# Study Guide: What a Pyocin Activator Protein Asks of a Nanobody

A tryptophan on a helix gives this binding site its character: a broad aromatic face, with greasy and acidic residues on the neighbouring helices and a short loop beside it. The target is PrtN, the pyocin activator protein, from *Colwellia psychrerythraea*. The binder is a nanobody, which reaches its target mainly through three variable loops, CDR1, CDR2 and CDR3. Both the complexes and the verdicts on binding come from computer modelling, not from experiments.

Target sequence: MSLCDWLMHMSELSSNSLIEKLTNDLFHELLTLHGPMMTGIPLYQALGYQTSDSFRQAIYKQTIPITVFSISKRRGKFALTKDVATWIALQRCDQTCVSIKEE

Starting nanobody, the first baseline: QVQLVESGGGLVQVGGSLRLSCVVSGSVRRLNWIGWYRQAPGKRREMVADIILDSNINYAGSVKGRFTISRDNAKKTSYLQMNNVKPEDTGVYYCRLNQSRAYWGQGTQVTVSS

Backbone model:
């Protein structure tokens, strides 16, 4: 298999530690801005959707990359701020493999 | 393309055990956020368990202590060990992988009979 796969195996522990630190840093910042749950424009923009229409399409197709849920007596979809932070940190995970190759 | 295929479902007696498997294929390096969901007839799909990174493992309260989620990144496979099953565990079980978007399997039926 690829050099990237081999290097990822050898460095897995340090990669996971960095992801966890980034997740915690992002979570604390997002928590300050939005509280323990996110909804509306902040939510779909944090997930990389440019419009509410594209976000609604992703909900319909069940492709939203984190759990979204409804709350009784509230409109719209919600997600835990911790899940948003976790997902963002995981997207950066691919950068670890690229960085190792450039060494 | 990422594909998920669940297996291991079937009929199981109350109090029994069953092991579900989810094999992931396609452009996937690791199963960094893999989970299991279920949908009972007439109900919404609900989270059962997930694993996020190395040590963040979560369970629905209704299955905690009875179900165990695990994964093998080398085999790109996740497992759900279901012990001491109850009638309310009946439903279609789906695995879900979170990457740039969510990917779902087709589901496997679990039926708990008394």
């Amino acid at each position: 298999m690829s050099l990237c796969d081999w290097l990822m195996h050898m460095s897995e522990l340090s990669s996971n530690s960095l992801i966890e630190k980034l997740t915690n840093d992002l979570f604390h910042e997002l928590l300050t801005l939005h509280g323990p749950m996110m909804t509306g424009i902040p939510l779909y923009q944090a997930l990389g959707y440019q419009t509410s229409d594209s976000f609604r399409q992703a909900i319909y197709k069940q492709t939203i990359p984190i759990t979204v849920f409804s709350i009784s007596k509230r409109r719209g979809k919600f997600a835990l701020t911790k899940d948003v932070a976790t997902w963002i940190a995981l997207q950066r995970c691919d950068q670890t493999c690229v960085s190792i190759k450039e060494e | 393309q990422v594909q998920l295929v669940e297996s291991g479902g079937g009929l199981v007696q109350v109090g029994g055990s069953l092991r579900l498997s989810c094999v992931v294929s396609g452009s996937v390096r690791r199963l960094n956020w893999i989970g299991w969901y279920r949908q009972a007839p007439g109900k919404r799909r609900e989270m059962v368990a997930d694993i996020i990174l190395d040590s963040n493992i979560n369970y629905a309260g209704s299955v905690k202590g009875r179900f165990t989620i695990s994964r093998d990144n080398a085999k790109k496979t996740s497992y759900l060990q279901m012990n001491n099953v109850k009638p309310e565990d009946t439903g279609v079980y789906y695995c879900r992988l979170n990457q740039s978007r969510a990917y779902w399997g087709q589901g496997t039926q679990v039926t708990v009979s008394s």

Residues are numbered sequentially along each chain. The tryptophan is the target's Trp87. In the starting model, the binder's Trp33 (CDR1) lies against it and also touches the target's Ile66, Asp83, Thr86 and Leu90. The binder's Arg29 pairs with the target's Asp94, and its CDR3 runs along the target loop from Gln62 to Thr67. Each variant below is compared with the baseline of the moment. Try to guess each answer before reading it.

## 1. S100T with A102F

Q: Both mutations sit in CDR3. Does the variant carrying S100T and A102F bind the target more tightly or more loosely than the baseline?

A: More loosely, by prediction, so the baseline stays as it is. Ser100 makes only slight contact with the target's Pro65, Trp87 and Gln91. Ala102 rests on the target's Thr63 and shares a backbone-to-backbone hydrogen bond with it. The variant's model gives no reliable placement for either new side chain. Phenylalanine is much larger than alanine and may crowd this spot, but the pair is not separated here.

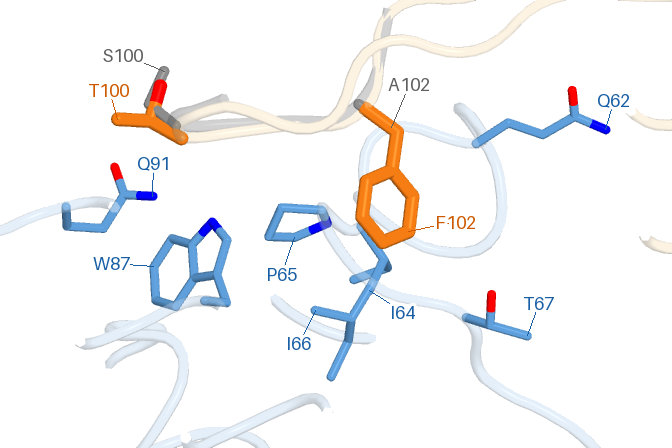
S100T and A102F, laid onto the earlier design's pose, with target residues including Pro65, Trp87 and Gln91; old side chains are gray, new ones orange and target residues blue. Throughout, dashed lines are the polar contacts of just the one model drawn; the text follows the consensus of the predictions, so the two can differ.

## 2. D54Y

Q: If D54Y is introduced in CDR2, does predicted binding go down?

A: No, it is expected to hold steady, and the baseline is kept. Asp54 touches the target's Asn16 and hydrogen-bonds to it. Tyr54 still touches Asn16 but loses that bond, and the binder's Arg30 loses its own hydrogen bond to Asn16 as well. Tyrosine's larger surface may make up for the lost polar contacts.

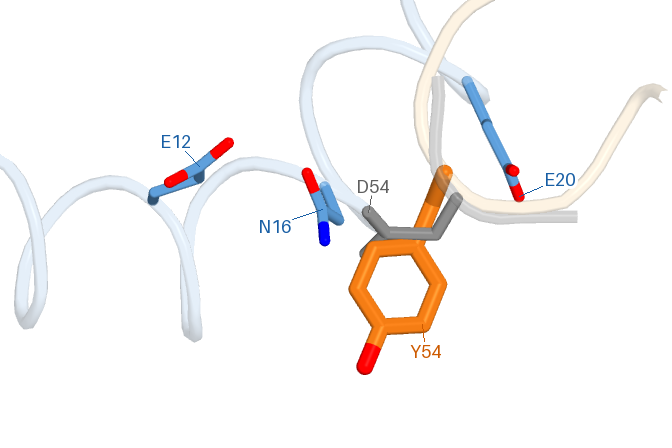
D54Y, with the target's Glu12, Asn16 and Glu20.

## 3. S100E

Q: Could S100E, in CDR3, boost the binder's affinity for the target?

A: Yes, the prediction is that it improves binding, and this variant becomes the new baseline. The contacts do not say why. Glu100 grazes the same three target residues as Ser100 did, Pro65, Trp87 and Gln91, and no other contact is seen to change. The mutation stands alone, so the gain belongs to it, but its cause stays open.

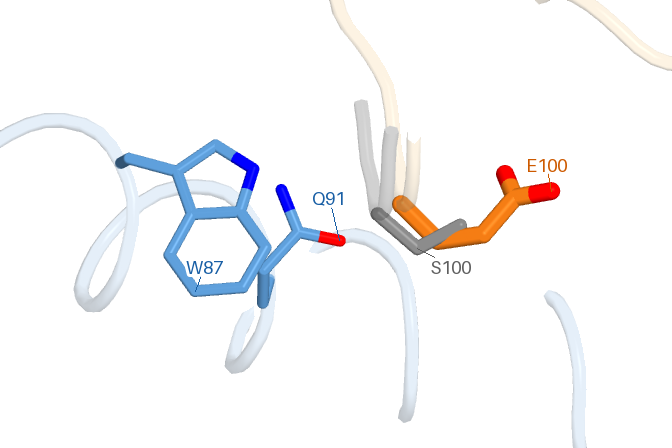
S100E, with the target's Trp87 and Gln91.

## 4. R29W with N32F and A102N

Q: Two mutations fall in CDR1 and one in CDR3. In what direction, if any, does this trio move predicted binding?

A: Downward, so the S100E design remains the baseline. In that design, Arg29 lies against the target's Cys97, Asn32 against the target's Leu90, and Ala102 keeps its contact and backbone hydrogen bond with Thr63. None of the three replacements is placed reliably. With three mutations at once, the loss cannot be pinned on any one of them.

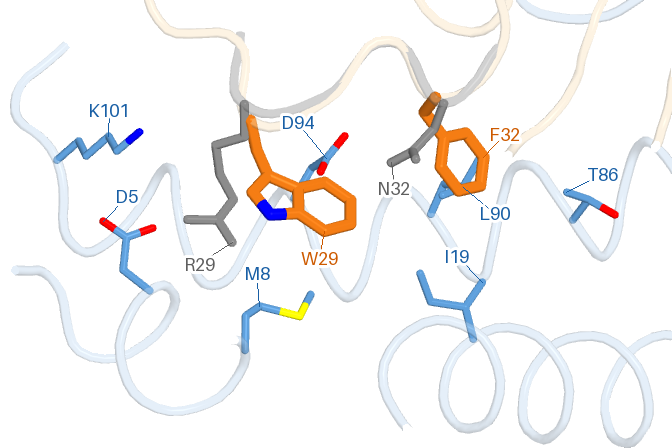
R29W and N32F, laid onto the earlier design's pose, with target residues including Met8, Ile19, Leu90 and Asp94.

## 5. N98V

Q: Does the N98V variant, changed in CDR3, bind more tightly or more loosely than the baseline?

A: Much more loosely, according to the prediction, and the baseline is unchanged. The side chain of Asn98 hydrogen-bonds to the backbone of the target's Pro65 and rests against that residue. Valine's side chain cannot form hydrogen bonds, which probably matters in this design. The model finds no dependable position for Val98.

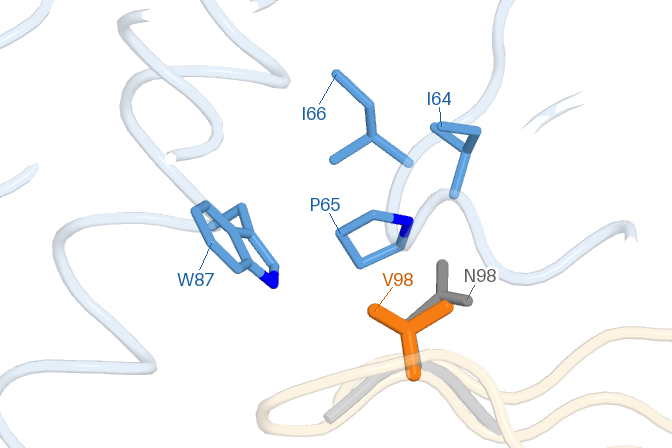
N98V, laid onto the earlier design's pose, with the target's Ile64, Pro65, Ile66 and Trp87.

## 6. L53M with Q99T

Q: If L53M in CDR2 and Q99T in CDR3 are introduced together, does predicted binding go down?

A: Yes, it is expected to drop, and the baseline stays. The contacts give little warning of this. Leu53 touches the target's Ile19, while Met53 touches both Ile19 and Leu90. Residue 99 keeps its backbone hydrogen bonds to Trp87 and Gln91. Elsewhere, Arg30 gains a salt bridge with the target's Glu12, while Arg29 loses its contact with Cys97. Nothing here clearly explains the drop or shows which mutation causes it.

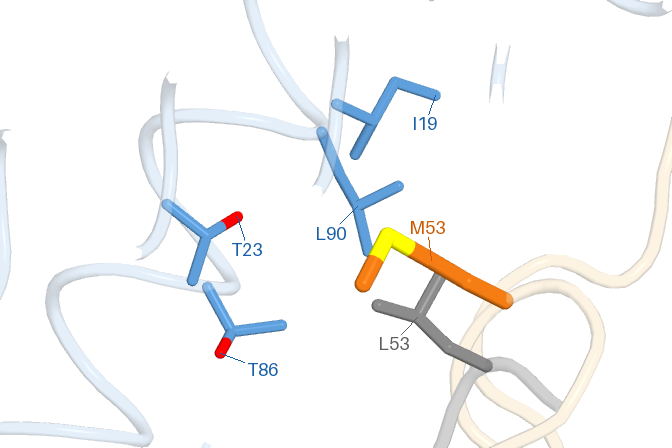
L53M, with the target's Ile19, Thr23, Thr86 and Leu90.

## 7. R29W

Q: Could R29W, on its own in CDR1, boost the binder's affinity?

A: No, predicted binding stays about level, and the baseline is kept. Arg29 touches only Cys97 in this baseline. Trp29 spreads over the target's Met8, Ser11, Asp94 and Cys97, and the binder's Asn32 gains a hydrogen bond to Asp94. The wider aromatic contact may offset the loss of arginine's positive charge near an acidic residue.

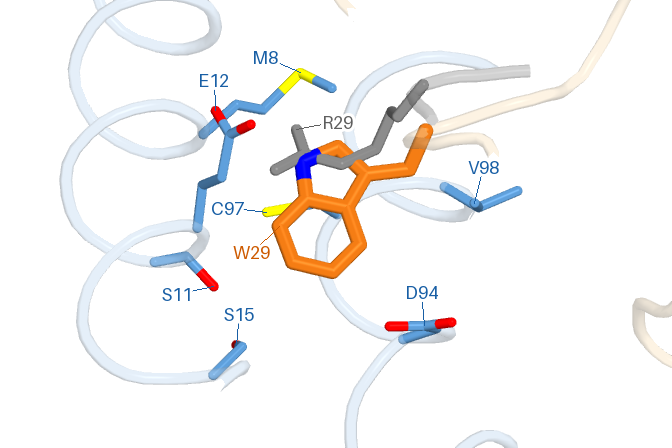
R29W, with target residues including Met8, Ser11, Asp94 and Cys97.

## 8. D50L

Q: In what direction, if any, does D50L, in CDR2, move predicted binding?

A: Sharply downward, so the baseline stands. Asp50 has no steady contact with the target, so the interface does not account for the loss. Swapping a charged side chain for a greasy one may disturb the binder itself, though the contacts cannot confirm this. The variant's model offers no reliable pose.

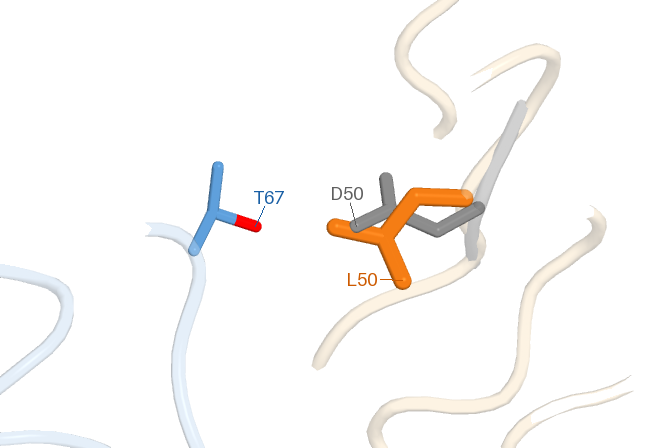
D50L, laid onto the earlier design's pose, with the target's Thr67.

## 9. R29G with D50L

Q: Here D50L is joined by R29G in CDR1. Does this variant bind more tightly or more loosely than the baseline?

A: Far more loosely, by prediction, and the baseline does not change. D50L alone is already predicted to be very harmful, so it could account for this result. Glycine also gives up the side chain that reaches Cys97, but its separate effect cannot be read from this pair. Again, neither new residue has a trustworthy placement.

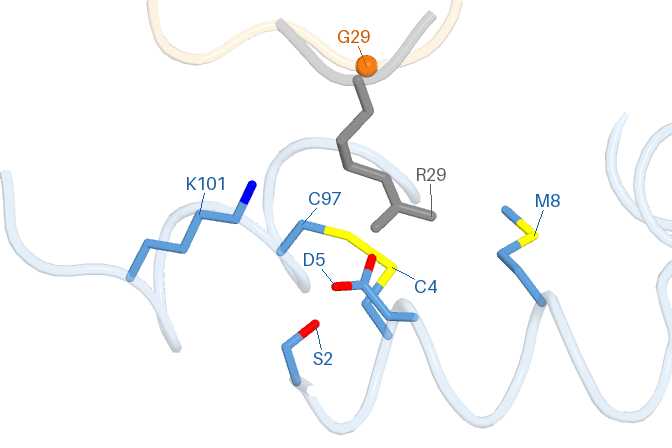
R29G, laid onto the earlier design's pose, with target residues including Met8 and Cys97.

## 10. N32Y

Q: If N32Y is introduced in CDR1, does predicted binding go down?

A: No, it is expected to go up, and this variant becomes the new baseline, carrying S100E and N32Y. Asn32 touches only Leu90, whereas Tyr32 covers both Ile19 and Leu90. The binder's Arg29 also gains a salt bridge with Asp94. A larger aromatic side chain probably suits this greasy patch better than a small polar one.

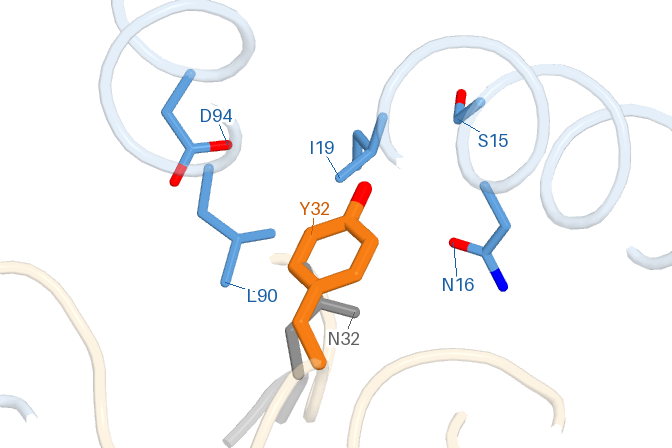
N32Y, with the target's Ser15, Asn16, Ile19, Leu90 and Asp94.

## 11. R29W with D54N and A102T

Q: Could this trio, with one mutation in each CDR, boost the binder's affinity?

A: No, it is predicted to weaken binding severely, so the baseline stays. Arg29 now pairs with Asp94 and touches Cys97. Asp54 hydrogen-bonds to Asn16, though its negative charge lies near the target's Glu12 and Glu20. Ala102 keeps its backbone link to Thr63. No replacement is confidently placed. Losing arginine's charge beside Asp94 may contribute, but the three effects remain tangled.

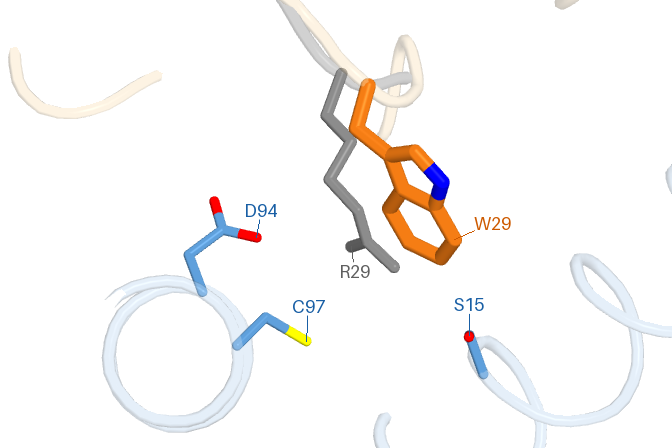
R29W, laid onto the earlier design's pose, with the target's Ser15, Asp94 and Cys97.

## 12. N98V on the current baseline

Q: With Tyr32 now in place, in what direction does N98V move predicted binding?

A: Strongly downward, as it did before Tyr32 was present, and the baseline is kept. Asn98 still holds the backbone of Pro65 through its side chain, and valine cannot replace that hydrogen bond. The new side chain once more lacks a dependable position.

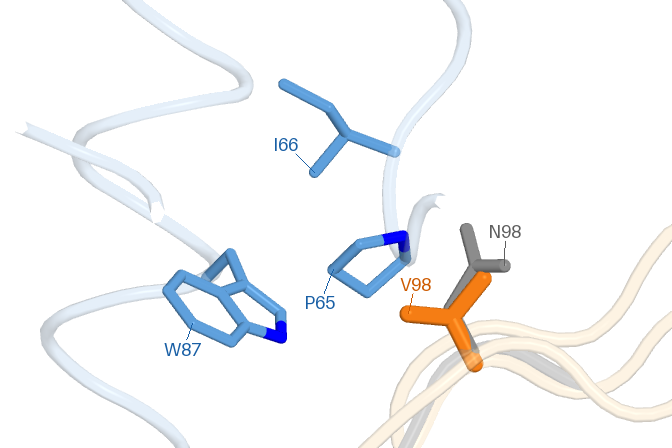
N98V, laid onto the earlier design's pose, with the target's Pro65, Ile66 and Trp87.

## 13. Y32D with N98T

Q: One mutation is in CDR1 and the other in CDR3. Does the variant bind more tightly or more loosely than the baseline?

A: Much more loosely, the prediction says, and the baseline remains. Tyr32 covers Ile19 and Leu90, and a small, charged aspartate is a poor match for that greasy surface. Asn98 also gives way, to a threonine. Neither replacement is placed with confidence, and the loss cannot be divided between them.

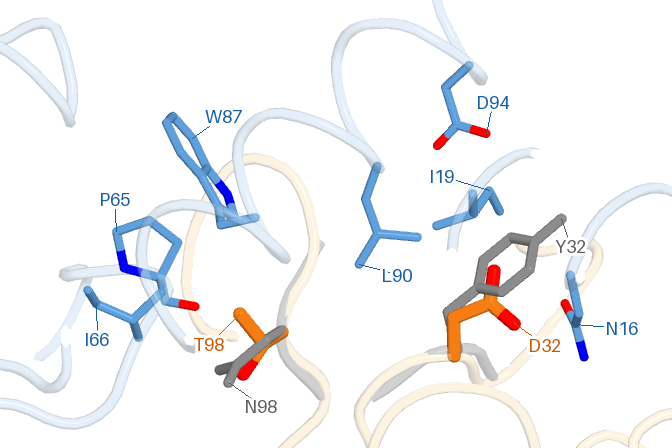
Y32D and N98T, laid onto the earlier design's pose, with target residues including Ile19, Pro65 and Leu90.

## 14. S55K with A102S

Q: If S55K in CDR2 and A102S in CDR3 are introduced, does predicted binding go down?

A: Yes, it is expected to fall a long way, and the baseline holds. Ser55 has no steady contact with the target, while Ala102 touches Thr63 and bonds to it through the backbone. Serine is only slightly larger than alanine, so size alone is not an obvious explanation. The contacts leave this result unexplained, and the pair is not separated.

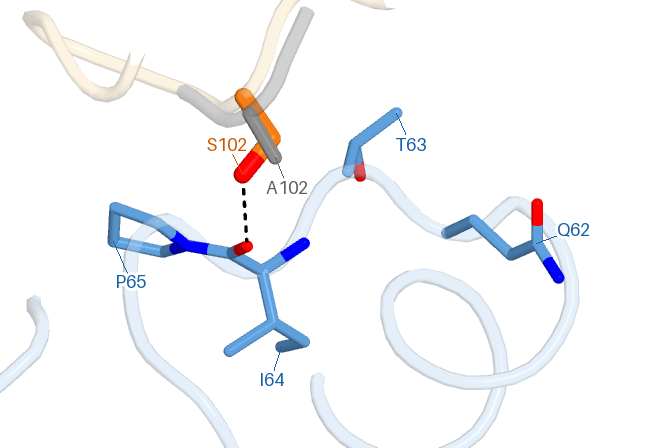
A102S, with the target's Gln62, Thr63, Ile64 and Pro65.

## 15. L53G with Q99K

Q: Could L53G in CDR2 and Q99K in CDR3 together boost the binder's affinity?

A: Yes, predicted binding improves, and both mutations enter the new baseline. Gly53 gives up Leu53's contacts with Ile19 and Leu90. Lys99 keeps the backbone hydrogen bonds to Trp87 and Gln91. Meanwhile, Arg30 leaves Glu12, touches Ile19 and forms a salt bridge with Asp94, and Tyr32 adds a contact with Asn16. That new pairing of opposite charges may help, but neither mutation can claim the gain alone.

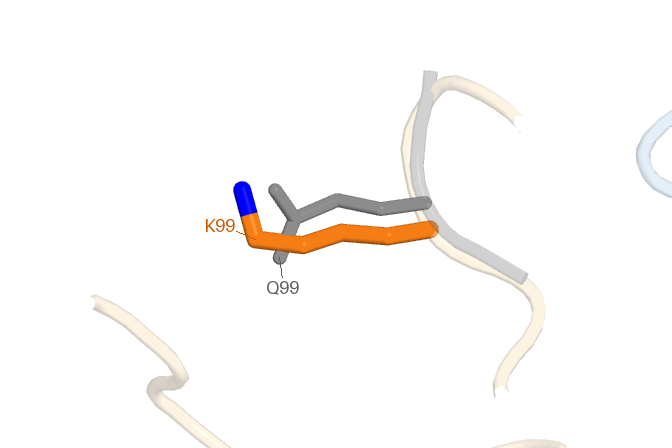
Q99K, with no target residue close enough to be drawn.

## 16. I52V with S55Q and N98V

Q: N98V returns, now alongside I52V and S55Q in CDR2. In what direction does the trio move predicted binding?

A: Upward, so this variant becomes the new baseline. Val52 grazes Thr86, much as Ile52 grazed Asp83 and Thr86, and Gln55 has no steady contact. Val98 loses the bond to Pro65 and only skims Pro65, Trp87 and Leu90. Around it, Arg96 trades its hydrogen bonds to the backbone of Ile64 and Ile66 for one to Thr67, Ala102 now touches Pro65, and Arg30 leaves Ile19. These shifts may compensate for the lost bond, but which mutation matters is unresolved.

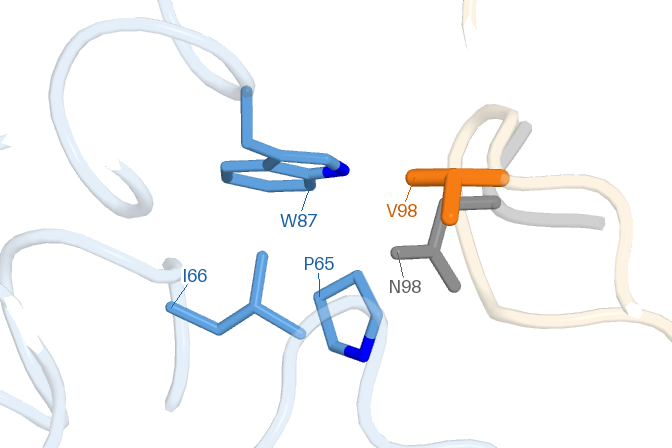
N98V, with the target's Pro65, Ile66 and Trp87.

## The design that stands at the end

The last variant is the overall best, and its predicted binding is far better than the starting design's. It carries N32Y, I52V, L53G, S55Q, N98V, Q99K and S100E. Its modelled interface deserves moderate confidence.

Final nanobody: QVQLVESGGGLVQVGGSLRLSCVVSGSVRRLYWIGWYRQAPGKRREMVADIVGDQNINYAGSVKGRFTISRDNAKKTSYLQMNNVKPEDTGVYYCRLVKERAYWGQGTQVTVSS

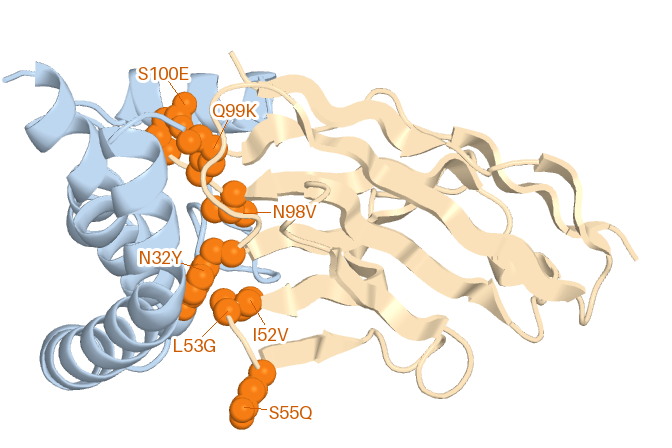
The whole final complex, with the target pale blue, the binder pale orange and the side chains that differ from the start shown as orange spheres.

## What this target wants from a binder

The predictions favor an aromatic side chain at binder position 32, where Tyr32 covers Ile19 and Leu90. Trp33 lies beside Trp87 throughout, though no variant tests it. Positive charge suits the acidic side of the site: in the final model, Arg29 and Arg30 both pair with Asp94. Trp29 is an even trade on its own before Tyr32 arrives, but variants that combine a change at 29 with others all fall.

Along the target loop, small Ala102 is the safest choice. Every variant that replaces it is predicted to lose, though always with other mutations present. Glu100 helps on its own for reasons the contacts do not show. Position 99 holds Trp87 and Gln91 through its backbone, and lysine there appears only in a winning pair.

Position 98 depends on its surroundings. Valine alone is predicted to be very harmful twice, yet it sits in the best design beside Val52 and Gln55, so it is best not judged in isolation. Position 54 accepts aspartate or tyrosine about equally in the one clean comparison.

What to avoid, on these predictions, is replacing Asp50 with leucine, despite its lack of steady target contact. It also seems unwise to put a small acidic residue at 32, or to change Ala102 without testing that change alone.